User: How can a nanobody grip a site where hydrophobic side chains lie among charges, asparagines and backbone groups that need hydrogen bonds? The target is a calcineurin-like phosphoesterase domain-containing protein.

Target sequence: MNAPSHYIFTHKGVDKVVCAHAGIRDDFIGKENKRIKDFCRYGDVAGMDEKGKPIRKDWFLQHQGNLCIVWGHDPKPEPLIVNNTINIDQGLVFGGKLTAYRYPENTFEFVHAIKNYSGKVEDNPLNKKD

Starting nanobody: EVQLQASGGGLVQAGGSLRLSCAASRSISSMLATGWYRQAPGKQRELVASILKDGRTIYPDSVKGRFAISRDNAENTVYLQMNSLKPEDTAVYYCNTQLNFFRSFWGQGTQVTVSS

Backbone model:
Amino acid sequence: MNAPSHYIFTHKGVDKVVCAHAGIRDDFIGKENKRIKDFCRYGDVAGMDEKGKPIRKDWFLQHQGNLCIVWGHDPKPEPLIVNNTINIDQGLVFGGKLTAYRYPENTFEFVHAIKNYSGKVEDNPLNKKD
Amino acid sequence: EVQLQASGGGLVQAGGSLRLSCAASRSISSMLATGWYRQAPGKQRELVASILKDGRTIYPDSVKGRFAISRDNAENTVYLQMNSLKPEDTAVYYCNTQLNFFRSFWGQGTQVTVSS
């Protein structure tokens, strides 16, 4: 099954949202190819560090469009809202929580994990500082 | 529609302080996030500080410990206190609000110039 790399939500003449698993660049929105699919799946990776872990770039700081980009894959302890991008991945698999947004209430709801399902203790992305 | 009015910019010597204000036309207590961004000539816009609906604040390392964001819900205003200013802090500063998942609004810029 080949799901789209990203999905654009259009509301009748008002507000648009882009959902992309690991984020998306402005110039990729509305387009589809292998490079775009890889970006949306894995994020903005600039290679590997000395330990073999991906070096992730902060693509969301370069976002200048009026579409809100909703993303995840790179878990954050709390929703990260920056530059008209919103990370709603709070790391359920890693012992964090499942995040949902409620409209029109404009609130986040969470279901907390019972345990760390990943088995990653020292490399748990939720344990990163700051 | 949210209108944001930024003010408080100006010329200041290195080591000095400035306080920026961002007045909103609607209640800021209901906004998901309100923050300050800056853009210097030839550079990309970067986050400077953000305050979330629940009161949590976010700062990049370049300003952490020197800048403080705060808000006054009664005045519908978000402030950026900038201390220990450096020439590299010179930029146009913009405020932004994320009203909800669907809508984000920018204010007009205010120039901050830090002389050595």

Reply: It has to cover the greasy surfaces while leaving polar groups a partner or access to water. Every structure and outcome here is a computed view of the interface, and none is a laboratory measurement. Numbering is sequential along each chain, with no antibody scheme.

The starting nanobody is our first template, the design a mutant must beat. Its L32, A33, L52 and Q98 gather around target I81. In CDR3, binder F101 lies against target V70, I86, I88, Y101 and F108, while binder F102 covers target D15, V17 and Y103.

User: What happens with L32E+S50G+L99P+F101Y in the binder?

Reply: This mutant comes out far behind in the prediction, with no reliable placement. L32E puts a charge where leucine touches target I81, and proline removes the backbone NH at binder 99, whose backbone bonds to target N106. Either could hurt, but neither is isolated.

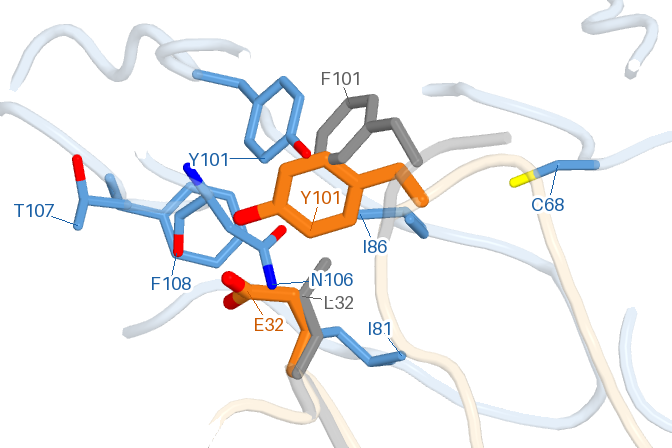
F101Y and L32E on the template's pose near target I81, I86 and F108, with old side chains gray, new ones orange and target residues blue. In every panel, a dashed line is a polar contact in that particular model; the text goes by what most predictions agree on, which may be fewer bonds.

User: And L32Y+L99N+F102N+R103N?

Reply: It also falls far behind, and its position is uncertain. Asparagines replace the ring covering target V17 and Y103 and the arginine paired with target D15, while CDR1 gains bulk beside target I81. The blame cannot be divided among them.

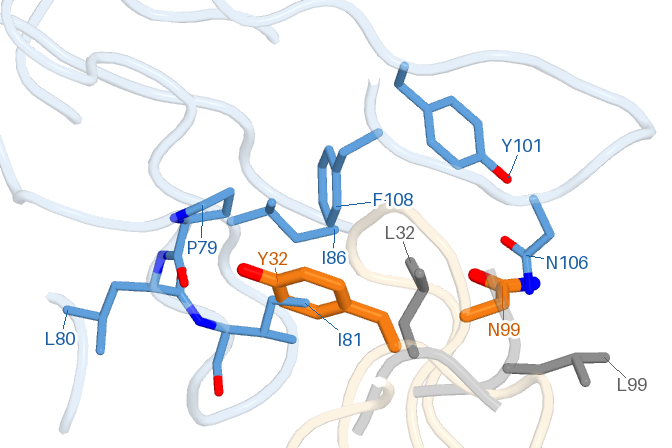
L32Y and L99N on the template's pose, near target I81 and N106.

User: What about F102I alone?

Reply: The prediction puts it behind. Isoleucine keeps target Y103 but trades target D15 and V17 for K16. Both side chains are hydrophobic, so the reach or flat shape of phenylalanine probably matters.

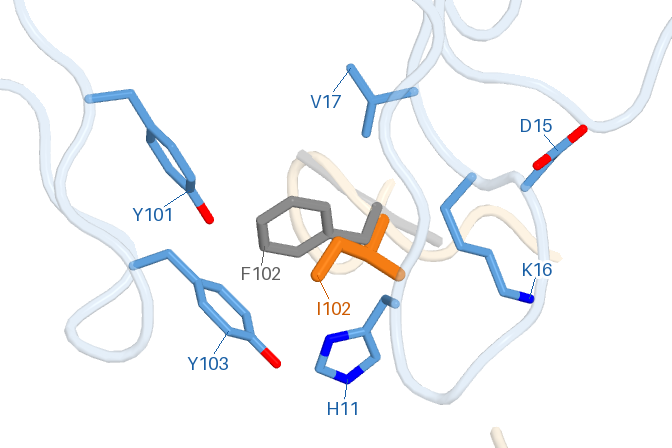
F102I beside target D15, K16, V17 and Y103.

User: How does S30G+R56P+F101Y+R103D fare?

Reply: It comes out behind. Binder G30 keeps the backbone bond to target N106, and binder P56 still touches target E78. The new tyrosine loses target I88, perhaps because its hydroxyl suits that greasy patch poorly. R103D swaps a salt bridge with target D15 for one with target K16, so the reversed charge does find a partner.

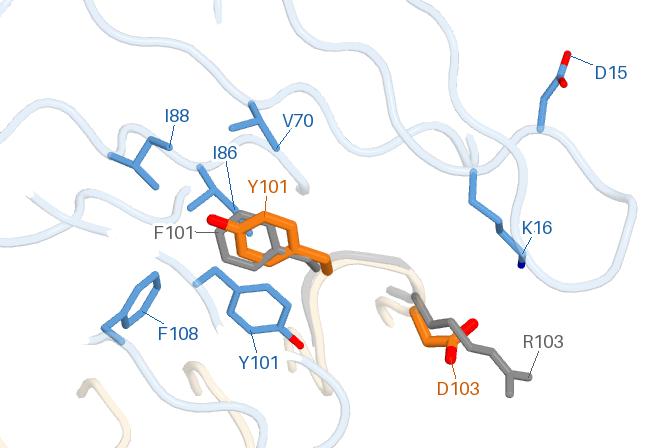
F101Y and R103D with target D15, K16, V70 and I88.

User: What does L32P+A33F+N100Y+R103Y do?

Reply: This one lands behind the template. In a shifted pose, binder F33 spreads over target I81, V82 and N83, and binder Y100 meets target Y101 and N106. However, the salt bridge to target D15 disappears, as does the bond from binder S30 to target N106. The added packing apparently fails to compensate.

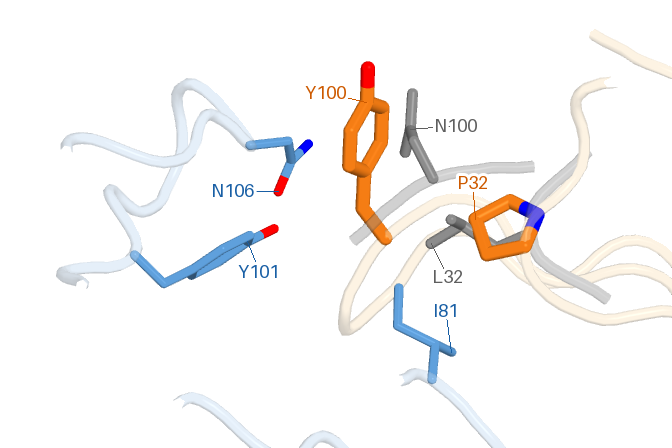
L32P and N100Y near target I81, Y101 and N106, with the template overlaid on the mutant's pose.

User: And L52F?

Reply: It comes out ahead in the prediction and becomes the template. This CDR2 position rests on target I81 before and after. The broader ring may cover that isoleucine more fully, though it gains no new partner.

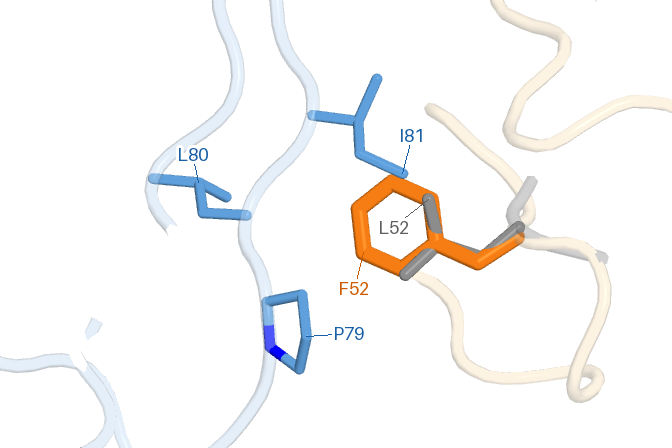
L52F beside target P79, L80 and I81.

User: What about S30D+L32F+F101I+F102Y?

Reply: The mutant finishes far behind the new template, without a trustworthy pose. It reshapes both CDR3 residues that cover hydrophobic target surface, and adds charge and bulk near target N106. No single cause can be identified.

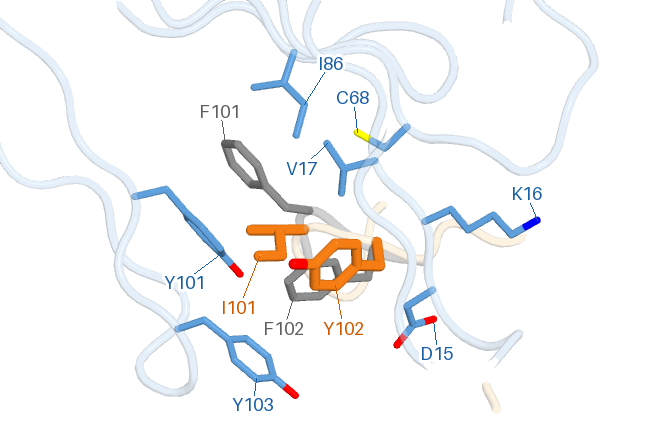
F101I and F102Y on the template's pose, near target V17, I86 and Y103.

User: How about S30L?

Reply: It comes out about level, so serine stays. Binder position 30 bonds to target N106 through its backbone, which leucine also supplies.

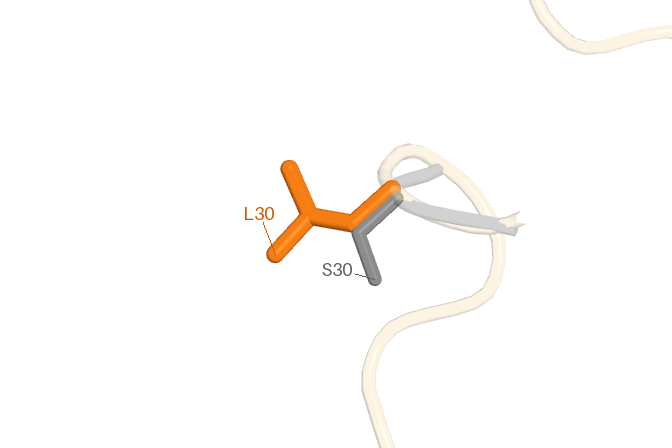
S30L, with no target residue close enough to be drawn.

User: What happens with S30K+F52G+N100Q+S104N?

Reply: The prediction places it behind. The pose shifts, binder K30 and G52 have no steady partners, and binder N104 only grazes target N84, although binder Q100 gains a hydrogen bond to target N106. Stripping the ring away from target I81 is a plausible cost.

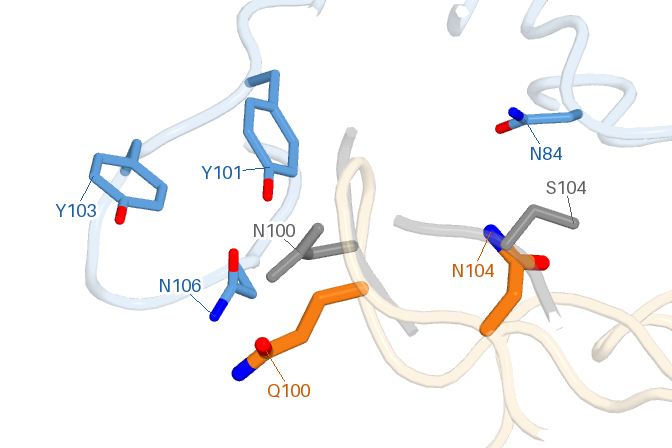
N100Q and S104N with target N84, Y101 and N106.

User: And S104A?

Reply: This is roughly a tie, and the template stands. Alanine sits against target N84 as serine does, suggesting that the hydroxyl adds little.

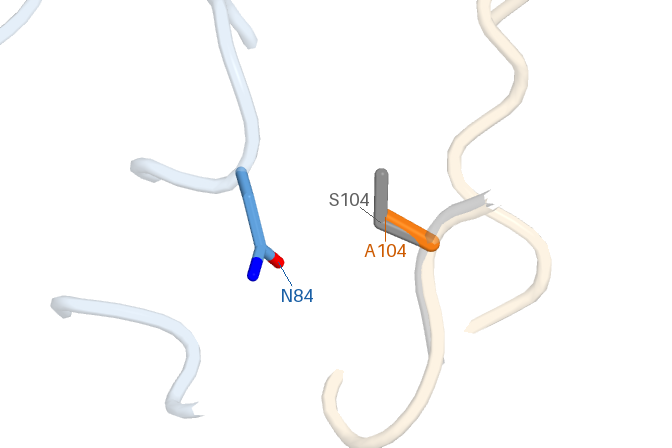
S104A beside target N84.

User: What does F101A do?

Reply: It comes out about even and is not kept. Alanine gives up target V70, I86, I88 and F108, but still touches target Y101 and adds a backbone hydrogen bond to it. Meanwhile, binder L32 reaches target F108 and binder N100 settles against target Y103. These gains may offset the missing ring, so a residue with many contacts can still be replaceable.

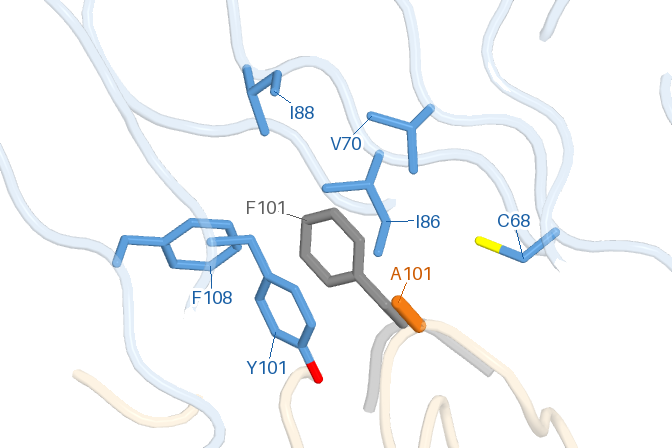
F101A among target V70, I86, I88, Y101 and F108.

User: How does S50Y+L99Q+N100T+F102R fare?

Reply: It ends up far behind. The nanobody docks differently, with its Y50 on target V82, its R102 on target N106, and its Q99 and T100 lacking steady contacts. Binder 99 thus loses its backbone bond, and binder 102 leaves target V17 and Y103.

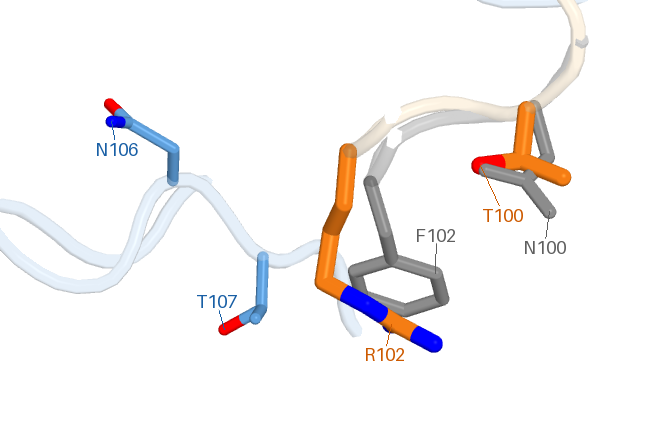
F102R and N100T near target N106 and T107, with the template overlaid on the mutant's pose.

User: And F102R by itself?

Reply: That alone comes out far behind. Arginine only brushes target H11, V17 and Y103, and forms no salt bridge with target D15. A new bond from binder K53 to the backbone of target E105 does not rescue it. Together with F102I, this suggests the patch prefers a flat, nonpolar ring.

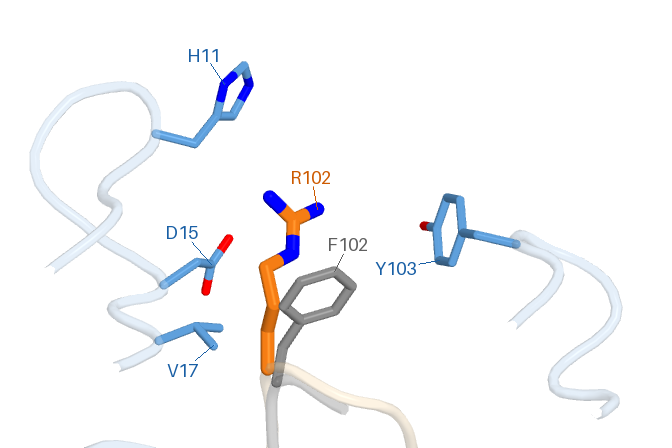
F102R near target H11, D15, V17 and Y103.

User: What about I28V+F52Y+I58Y+F101I?

Reply: This mutant comes out ahead, and all four changes enter the template. Binder Y52 keeps a ring on target I81 and adds a hydrogen bond to its backbone. Binder Y58 rests on target L80, which isoleucine hardly reaches. Binder I101 trades target I86, I88 and F108 for V17, keeps V70 and Y101, and bonds to that tyrosine through its own backbone. Nearby, binder L32 picks up target I81 and F108. Binder V28 has no steady contact, making it the least likely contributor, but no change is isolated.

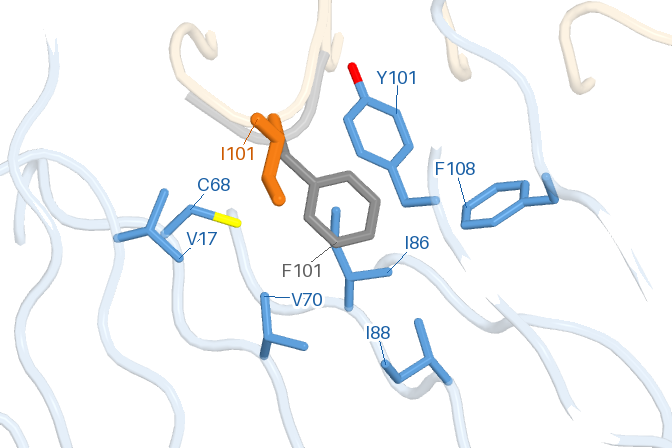
F101I among target V17, V70, I86, Y101 and F108.

User: How about L32K+S50D+N100S+S104M?

Reply: It drops far behind in the prediction, and no dependable pose emerges. Binder L32 now nestles among target I81, Y101, N106 and F108, where a lysine's charge would probably be costly to bury. S50D adds another charge near target I81, and the other changes may contribute too.

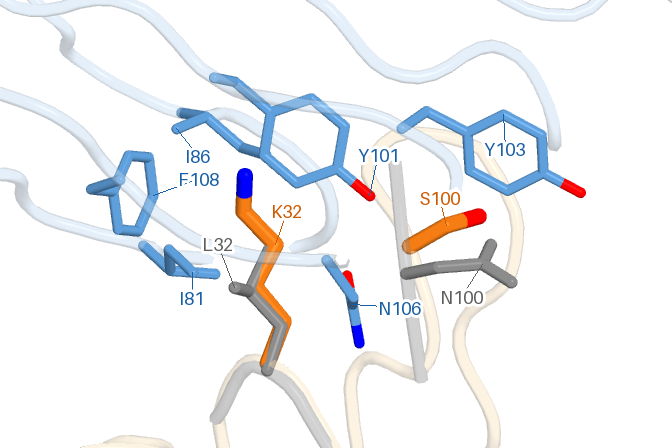
L32K and N100S on the template's pose, near target I81, Y101, N106 and F108.

User: What happens with K53F+R56L+Q98E+F102Y?

Reply: It comes out behind. The nanobody moves to another surface, with its F53 on target Y42, M48 and P54, its L56 on target R41, and its Y102 bonded to target R25 and D44. Binder E98 pairs with target K34 but sits near the like charge of target D38. Losing the side chains that bond to target E105, N106, P79 and N84 may explain the move.

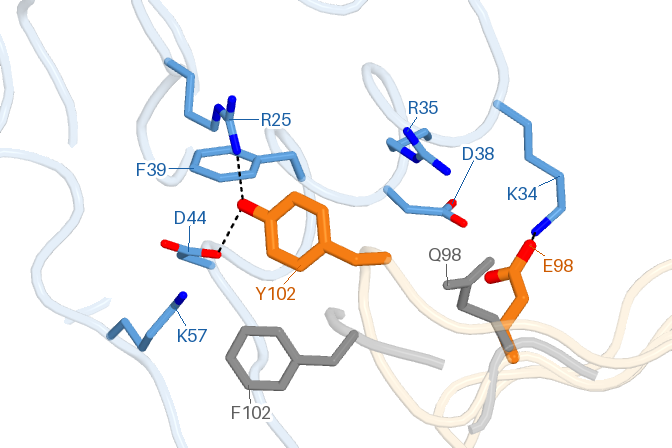
F102Y and Q98E near target R25, K34, D38 and D44, with the template overlaid on the mutant's pose.

User: Which design is best overall?

Reply: It is the one carrying I28V+L52Y+I58Y+F101I relative to the start, with position 52 passing through phenylalanine. It comes out far ahead of the starting nanobody, with a confidently predicted interface.

Final sequence: EVQLQASGGGLVQAGGSLRLSCAASRSVSSMLATGWYRQAPGKQRELVASIYKDGRTYYPDSVKGRFAISRDNAENTVYLQMNSLKPEDTAVYYCNTQLNIFRSFWGQGTQVTVSS

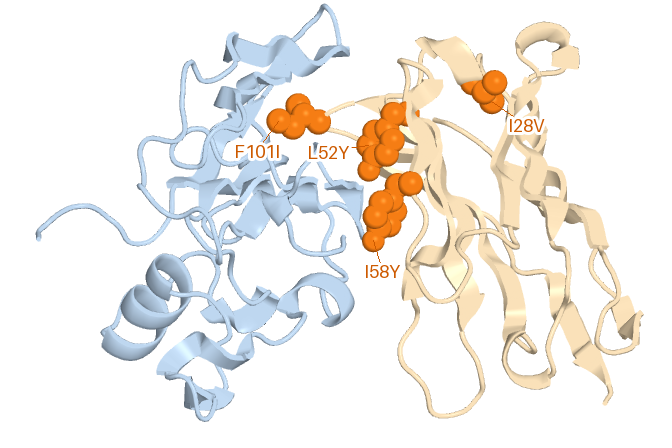
The final complex, with the target pale blue, the binder pale orange and side chains that differ from the start as orange spheres.

User: What does this target want from a binder?

Reply: The predictions favor hydrophobic cover edged with hydrogen bonds. Around target L80 and I81, that means leucine at binder 32 and an aromatic ring at 52, with tyrosines at 52 and 58 supported as part of a combination. Over target V17 and Y103, they favor phenylalanine at binder 102. Binder 101 accepts nonpolar side chains of several sizes, while 30 tolerates leucine and 104 alanine.

In the best model, binder Y37, Y52, K53 and R56 bond to the target's backbone, binder Q98 bonds to target N84, and the backbones of binder 30 and 99 hold target N106. The salt bridge to target D15 seems dispensable, since binder R103 ends up without it, near the like charge of target K16.

The predictions argue against isoleucine and especially arginine at binder 102. Less certainly, because these changes come in groups, they disfavor charge at binder 32, glycine at 52, tyrosine at 101 and greasy replacements for the hydrogen bond donors at 53 and 56.